# Nanobody variants against a bacterial peptidase S26 domain-containing protein

Target, a bacterial peptidase S26 domain-containing protein: MQLILASNNQELLLWLFRLRQRFCVTGTSMFPLLQAGDEVLVDTRAYRRRLPEIGDLVVARHPHRQDLKIIKRVVLVNKNGNCFLLGENKAESNDSRSFGFITPYHIIGKVTSKFP

Starting nanobody (both chains numbered sequentially): QVQLQESGGGLVQAGGSLRLSCAASGRTSSIHAMGWFRKAPGKEREFVAAIILSGGNTYYADSVKGRFAFSRDNAKNTVYLQMNSLKPEDTAVYYCVAAVIVRGYRGGPIVYDYWGQGTQVTVSS

Predicted structure:
């Protein structure tokens, strides 16, 4: 399990300049890494020139509920660049075990820190 | 507490260059970062470039990377935006921004932003 870093001054300044977007965590699928009410900073430019990597924590659009955003960990990336996502709390997570691989189109960005 | 004065805007032909300046005054020792945003008619304000003063790291919007260059004069609390290879889509009011981080009452950081009044850049075809 990779730790998520608390936001530092650099991450806050990047957020001010819109180089990070803030998202609020809902639900329990990322417990104990993230709890409902936690806020994260997301680099929405992280995947413009590279594919997600195994271990990345990402915000994505749910493939079947386009207005629903989810936070999951990338655990597999196949030869086409599609990602298999799991929640940290496997018992409470609706993730790729039910909806399969998702394309990079659905990935909004990489979580870079936990907002203080 | 921080005042910003932009200068260097104007009218230029496509392919030309301009250099914007932003001079900071007031409590300038508390500034953690400076940057530029721009606002074109009918569009939302967009980030252009920034520098984090403690490490000198610079950041650019993708639309300007490779054409715009950020620099600063520490002695004068002034930052510059060199804009090369200008395009009509760069036409906008350019705003200088300074960011200050302070420790809040409960110990967490608070970010304050200060904005200049803007300088017009117009790129004609």
């Amino acid at each position: 399990m990779q730790l998520i870093l608390a936001s530092n001054n650099q991450e806050l300044l990047l957020w001010l300049f819109r180089l990070r977007q803030r998202f609020c965590v809902t639900g329990t699928s990322m417990f104990p890494l993230l709890q409902a009410g936690d806020e994260v900073l997301v680099d929405t430019r992280a995947y413009r020139r590279r594919l997600p990597e195994i271990g990345d924590l990402v915000v994505a659009r749910h493939p079947h509920r386009q207005d629903l955003k989810i936070i999951k960990r990338v655990v597999l990336v196949n030869k086409n660049g599609n990602c298999f996502l799991l929640g940290e709390n496997k018992a409470e997570s609706n993730d790729s075990r039910s909806f399969g691989f998702i394309t990079p189109y659905h990935i909004i960005g990489k979580v870079t820190s936990k907002f203080p | 507490q921080v005042q910003l004065q932009e200068s260097g805007g104007g009218l230029v032909q496509a392919g030309g260059s301009l250099r914007l300046s932003c001079a900071a005054s007031g409590r300038t020792s508390s500034i953690h970062a400076m940057g530029w945003f721009r606002k074109a008619p009918g569009k939302e304000r967009e980030f252009v470039a920034a520098i984090i003063l403690s490490g000198g790291n610079t950041y650019y919007a993708d639309s300007v990377k490779g054409r715009f260059a950020f620099s600063r004069d520490n002695a004068k609390n002034t930052v510059y935006l060199q804009m090369n290879s200008l395009k009509p889509e760069d036409t906008a009011v350019y705003y200088c921004v300074a960011a200050v981080i302070v420790r809040g009452y409960r110990g967490g950081p608070i970010v304050y932003d200060y904005w200049g009044q803007g300088t017009q850049v117009t790129v004609s075809s």

All structures and effects on binding described here were computed, not measured.

## 1. p.Ala50Ile

The binder's Ala50, in CDR2, rested against target Phe17. Following p.Ala50Ile, the nanobody was predicted to bind more weakly. No reliable pose emerged, but isoleucine may have been too large for the space beside the ring.

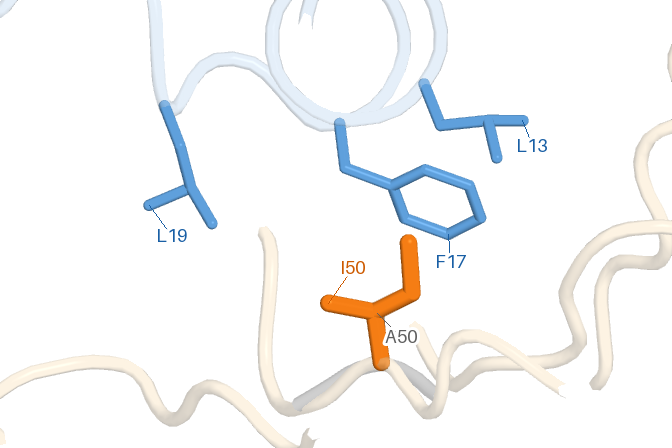
The p.Ala50Ile swap near target Leu13, Phe17 and Leu19, with the old side chain gray, the new one orange and target residues blue. Here and below, any dashes link polar atoms that lie close in one sampled model; the discussion ignores those that don't recur across predictions.

## 2. p.His32Phe

His32 in CDR1 lay against Leu13 of the target helix. Judged against the starting design, p.His32Phe diminished computed binding. The variant could not be placed with confidence; this site may prefer a smaller or more polar residue.

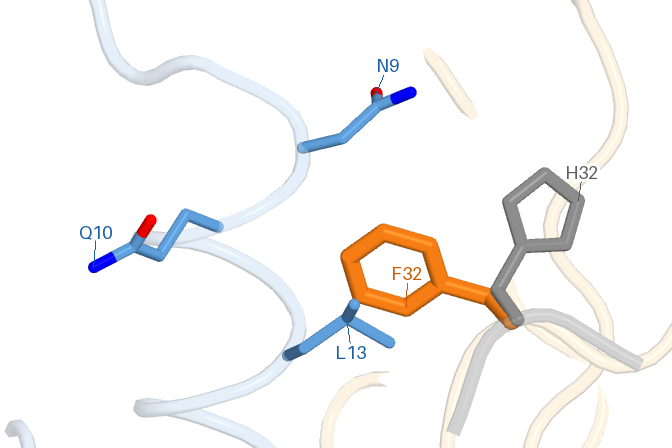
The p.His32Phe swap, overlaid on the earlier pose, with target Asn9, Gln10 and Leu13.

## 3. p.Gly35Asn/p.Val97Thr/p.Val111Thr/p.Asp113Asn

Binder Gly35 grazed target Phe17, against which Val97 of CDR3 packed. Farther along that loop, Val111 met target Leu12 and Leu16, and Asp113 also met Leu16. All told, the variant was predicted to bind more weakly. Its pose was uncertain. Adding polar groups to a hydrophobic patch was a plausible cause, though no single swap could be blamed.

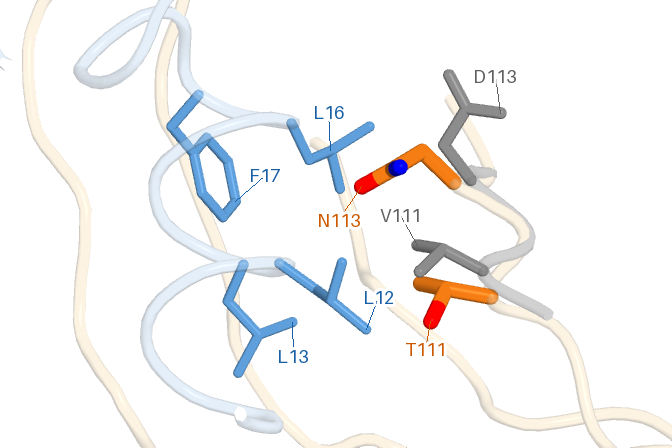
The p.Val111Thr/p.Asp113Asn swaps on the earlier pose, with target Leu12, Leu13, Leu16 and Phe17.

## 4. p.Asp113Trp

Asp113 of CDR3 leaned on target Leu16. With p.Asp113Trp, the binder's modelled grip worsened. No dependable structure resulted; the bulky indole perhaps lacked room, despite having a hydrophobic neighbour.

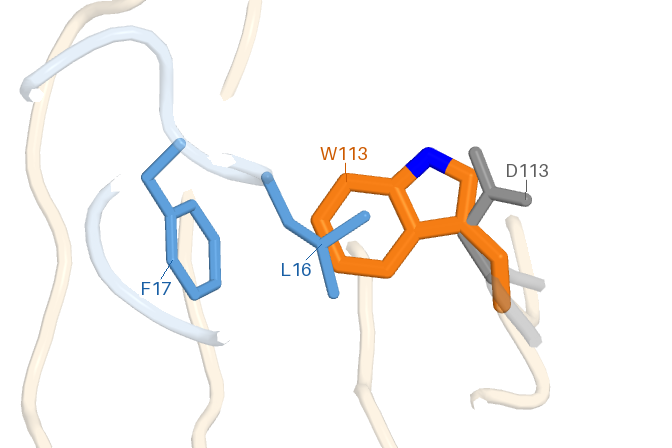
The p.Asp113Trp swap beside target Leu16 and Phe17.

## 5. p.Asn57Tyr/p.Tyr59Ile/p.Ala99Leu/p.Asp113Asn

In CDR2, Asn57 brushed target Gln10, while Tyr59 hydrogen-bonded to it and covered target Leu14 and Leu19. In CDR3, Ala99 skimmed target Leu13 and Leu16, and Asp113 touched the latter. Following these swaps, predicted binding was weaker. The pose was unresolved, leaving the loss of Tyr59 and crowding at position 99 as possible causes.

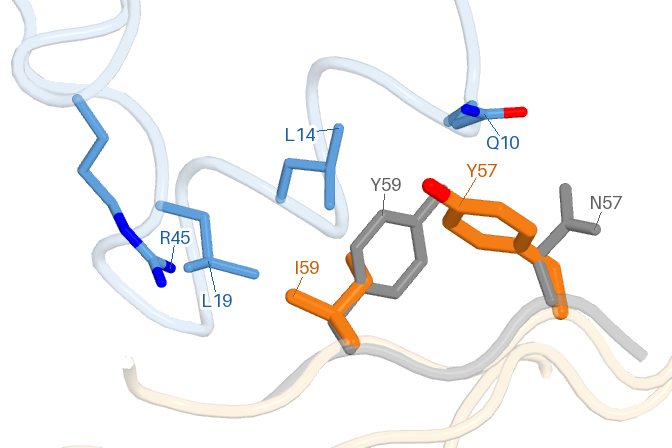
The p.Asn57Tyr/p.Tyr59Ile swaps on the earlier pose, with target Gln10, Leu14, Leu19 and Arg45.

## 6. p.His32Tyr/p.Gly55Asp/p.Ala99Phe/p.Val100Ile

Binder His32 contacted target Leu13, and binder Ala99 just reached target Leu13 and Leu16. The binder's Gly55 and Val100 had no consistent partner. Compared with the starting design, the combination reduced predicted binding. Its placement was unclear, but two larger aromatic side chains may have crowded the helix.

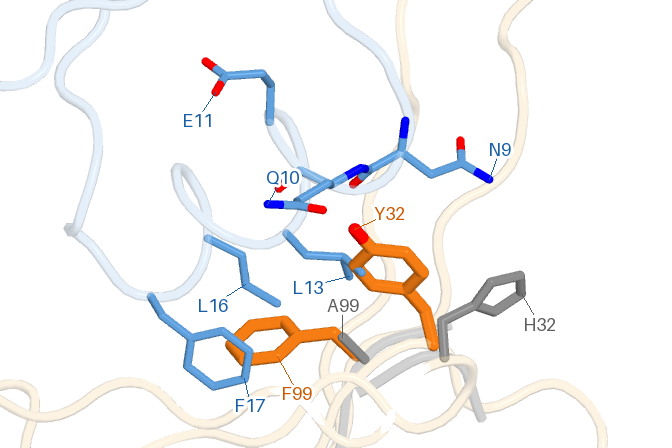
The p.His32Tyr/p.Ala99Phe swaps on the earlier pose, with target Asn9, Gln10, Glu11, Leu13, Leu16 and Phe17.

## 7. p.Ala50Val

Binder Ala50, against target Phe17, became valine. Overall, this variant was predicted to bind more strongly, and it became the best design so far. Val50 kept the Phe17 contact, while binder Ala33 lost its own contact with that ring. Valine probably filled a space that isoleucine, one carbon larger, overfilled.

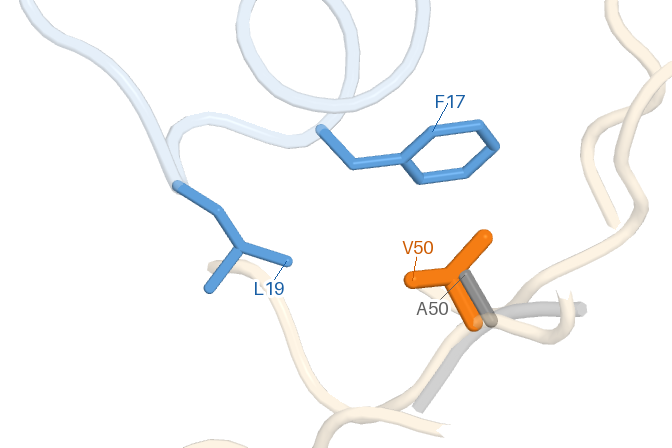
The p.Ala50Val swap beside target Phe17 and Leu19.

## 8. p.Ala33Tyr/p.Gly35Val/p.Ala99Ser/p.Ile101Asn

In CDR1, Ala33 touched target Leu13 and Gly35 grazed target Phe17. In CDR3, Ala99 lightly met target Leu13, Leu16 and Phe17, and Ile101 lay on target Asn9 and Leu13. With these swaps, the predicted grip was far worse. No trustworthy pose remained. Extra bulk in CDR1 and greater polarity in CDR3 could both have contributed.

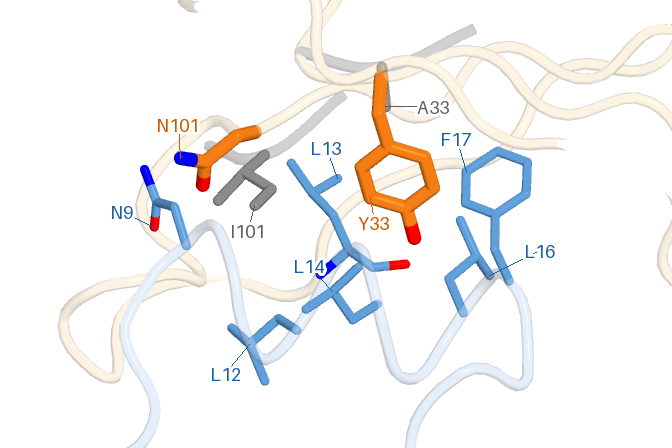
The p.Ala33Tyr/p.Ile101Asn swaps on the earlier pose, with target Asn9, Leu12, Leu13, Leu14, Leu16 and Phe17.

## 9. p.Gly108Leu

Gly108 in CDR3 made no lasting target contact. Following p.Gly108Leu, the binder was expected to bind about as strongly as before, and the swap was not kept. Leucine found no steady partner either. Elsewhere, binder Ile101 reached target Leu12, binder Pro109 reached target Pro116, and binder Arg103 hydrogen-bonded to target Asn9, without evident benefit.

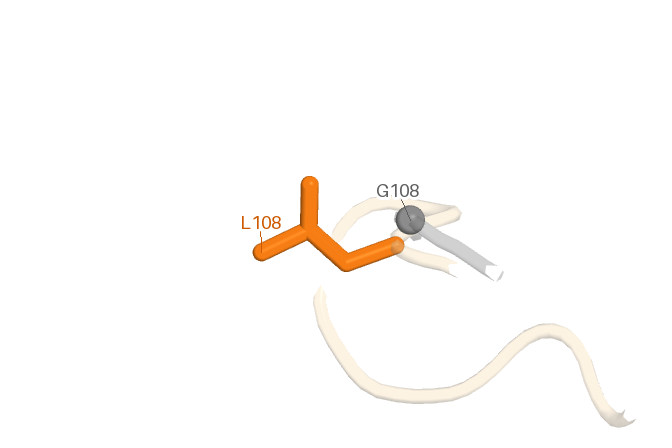
The p.Gly108Leu swap, with no target residue near enough to draw.

## 10. p.Pro109Glu

Pro109 of CDR3 sat against target Leu12. Judged against the best design so far, p.Pro109Glu greatly diminished computed binding. The pose was unreliable. Glutamate may have loosened the loop while bringing a charge close to a nonpolar surface.

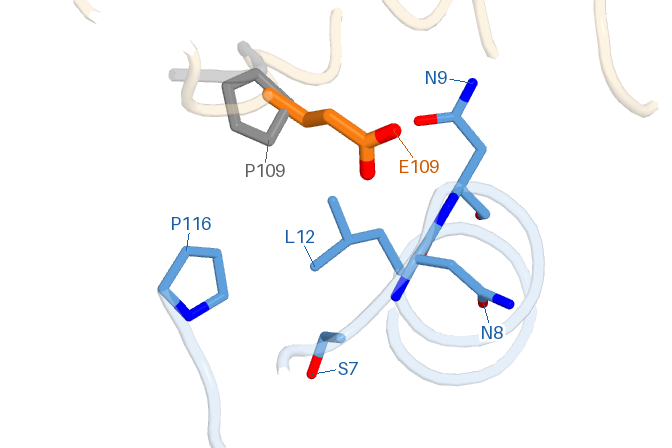
The p.Pro109Glu swap on the earlier pose, with target Ser7, Asn8, Asn9, Leu12 and Pro116.

## 11. p.Gly35Tyr/p.Ile52Leu/p.Asn57Pro/p.Pro109Ala

Binder Gly35 and Asn57 made glancing contact with target Phe17 and Gln10, respectively; binder Ile52 met target Leu13, and binder Pro109 met target Leu12. All told, the variant was predicted to bind far more weakly. Without a credible pose, crowding by Tyr35 could not be separated from changes in loop shape caused by adding one proline and removing another.

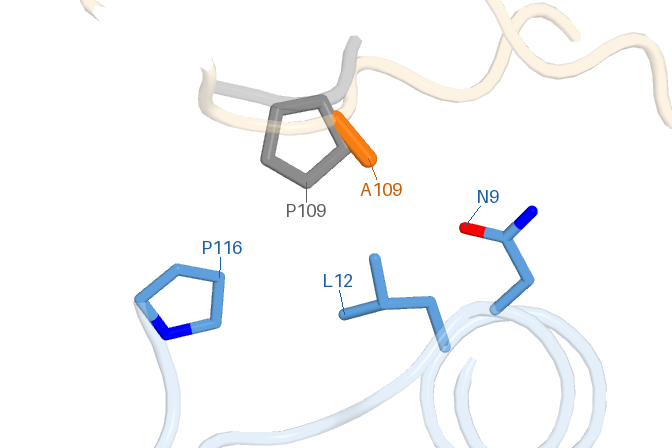
The p.Pro109Ala swap on the earlier pose, with target Asn9, Leu12 and Pro116.

## 12. p.Gly55Asp

Gly55 in CDR2 had no stable contact with the target. With p.Gly55Asp, the modelled grip was about the same, and glycine stayed. Aspartate only brushed target Gln10, and binder Phe47 gained contact with target Arg18. Position 55 seemed too peripheral to matter much.

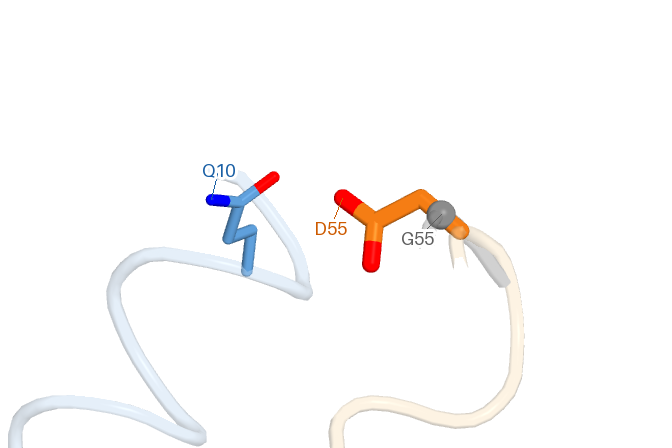
The p.Gly55Asp swap near target Gln10.

## 13. p.Ile110Lys

Ile110 in CDR3 did not consistently touch the target. Following p.Ile110Lys, predicted binding strengthened, and Lys110 joined Val50 in the best design so far. Lysine also lacked a steady partner, but binder Ile101, Arg103 and Pro109 gained the same contacts as in variant 9. Those had brought no benefit there, so contacts alone did not explain the gain.

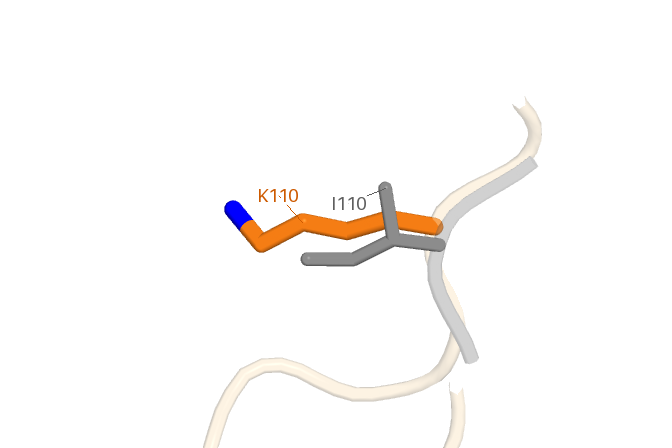
The p.Ile110Lys swap, with no target residue close enough to show.

## 14. p.Ile101Leu

Binder Ile101 packed against target Asn9, Leu12 and Leu13. Relative to the best design so far, p.Ile101Leu lowered predicted binding. Leucine kept those partners, but binder Arg103 lost its hydrogen bond to target Asn9, and binder Pro109 left target Pro116. The altered branching may have shifted CDR3 in this background.

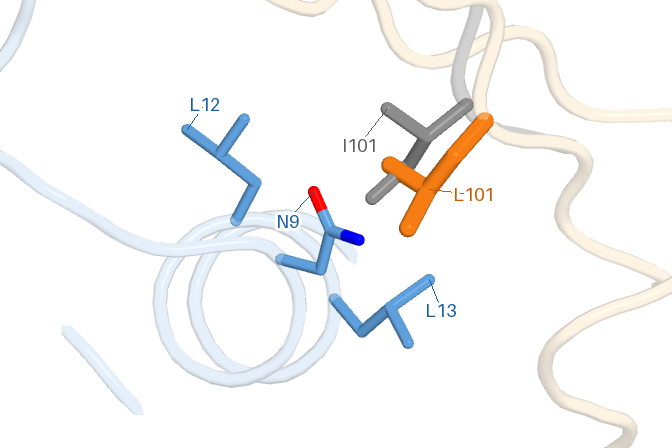
The p.Ile101Leu swap beside target Asn9, Leu12 and Leu13.

## 15. p.Val111Thr

Binder Val111 nestled against target Leu12 and Leu16. Overall, the threonine variant was predicted to bind much more weakly. It yielded no convincing pose. Threonine is close to valine in shape, so the likely cost was burying a hydroxyl in place of a methyl against the leucines.

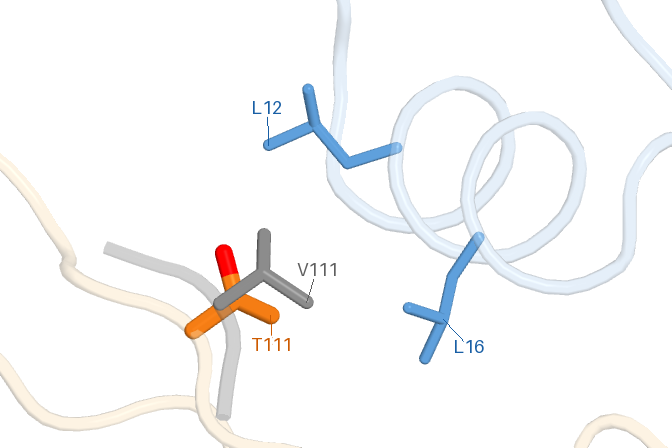
The p.Val111Thr swap on the earlier pose, with target Leu12 and Leu16.

## 16. p.Tyr59Met

Binder Tyr59 hydrogen-bonded to target Gln10 and lay across target Leu14 and Leu19. With p.Tyr59Met, the computed grip was worse. Methionine still reached both leucines but made no hydrogen bond, suggesting that tyrosine's hydroxyl, its rigid ring or both had helped.

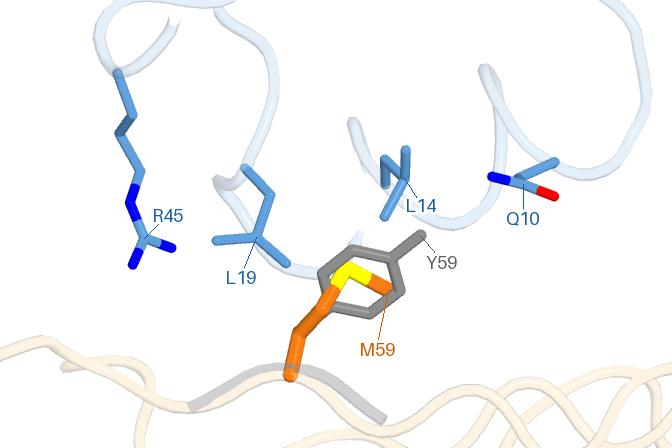
The p.Tyr59Met swap with target Gln10, Leu14, Leu19 and Arg45.

## 17. p.His32Asn/p.Ile101Leu/p.Gly108Leu/p.Tyr112Arg

Binder His32 touched target Leu13, and binder Ile101 touched target Asn9, Leu12 and Leu13; Gly108 and Tyr112 of CDR3 had no regular partners. Following these swaps, the binder was predicted to bind more strongly, and all four were carried forward.

Asn32 kept its contact, Leu101 lost target Leu12, Leu108 grazed target Pro116, and Arg112 found no steady partner. Binder Ala33 left target Leu13, and binder Arg103 lost its bond to target Asn9. These contacts did not explain the improvement. Tried singly, Leu101 had hurt and Leu108 had been neutral, so Asn32, Arg112 or an interplay among the swaps may have been responsible.

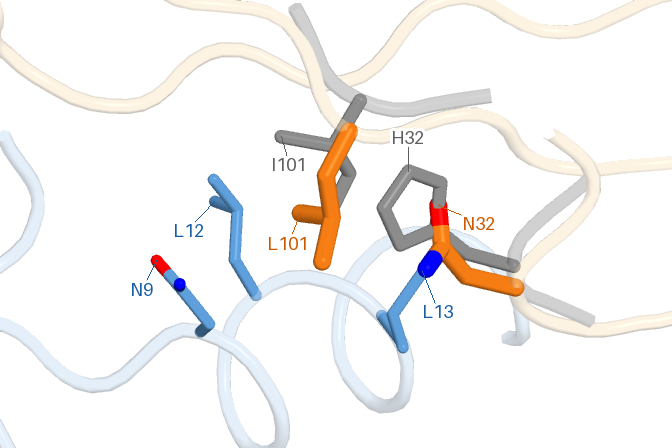
The p.His32Asn/p.Ile101Leu swaps with target Asn9, Leu12 and Leu13.

## 18. p.Val50Gly

Binder Val50 rested on target Phe17. Judged against the best design so far, p.Val50Gly left predicted binding about unchanged, and valine stayed. Glycine scarcely reached the ring, and binder Val97 lost it, while binder Ala33 regained target Leu13 and Phe17. That repacking may have compensated, suggesting that the site tolerated a gap better than excess bulk.

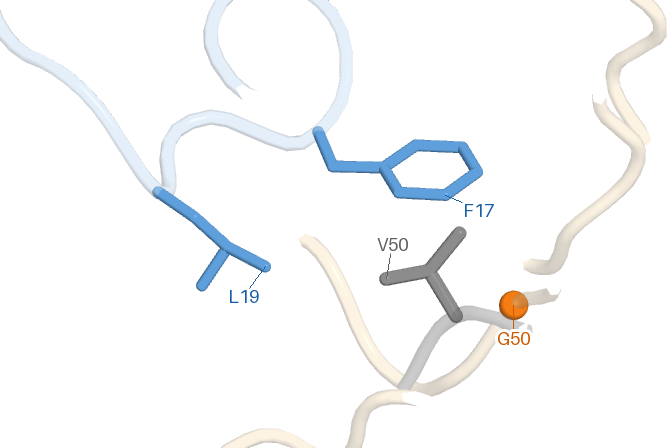
The p.Val50Gly swap beside target Phe17 and Leu19.

## The best design and what the target wants

Variant 17 was the best overall, carrying p.His32Asn/p.Ala50Val/p.Ile101Leu/p.Gly108Leu/p.Ile110Lys/p.Tyr112Arg. It was predicted to bind far better than the start, with a moderately confident interface.

Final sequence: QVQLQESGGGLVQAGGSLRLSCAASGRTSSINAMGWFRKAPGKEREFVAVIILSGGNTYYADSVKGRFAFSRDNAKNTVYLQMNSLKPEDTAVYYCVAAVLVRGYRGLPKVRDYWGQGTQVTVSS

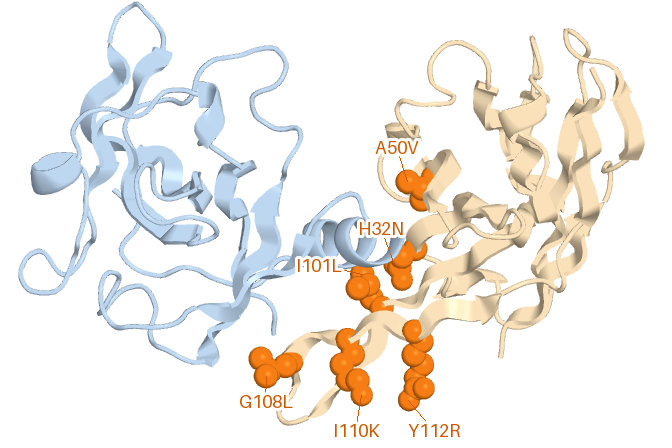
The final complex, with the target pale blue, the binder pale orange and side chains that differ from the start as orange spheres.

The predictions favored a close hydrophobic fit around target Leu12, Leu13, Leu14, Leu16 and Phe17. Binder Phe37, Phe47, Val50 and Val97 surrounded target Phe17, while binder Ile52, Tyr59, Leu101 and Val111 covered the leucines. At the edges, binder Arg45 made a backbone hydrogen bond to target Arg18, and binder Asp62 formed salt bridges with target Arg45 and Arg48; neither binder position was varied.

Single swaps favored nonpolar valine at binder position 111, proline at 109, tyrosine at 59 (although its hydrogen bond was absent from the final model) and nothing larger than valine at 50. Lysine at 110 helped without steady target contact, and the best choice at 101 remained open. The predictions argued against polarity at 111, glutamate at 109, phenylalanine at 32 and tryptophan at 113. Every combination enlarging Gly35 or Ala99 also fared worse, tentatively favoring small residues at those binder positions.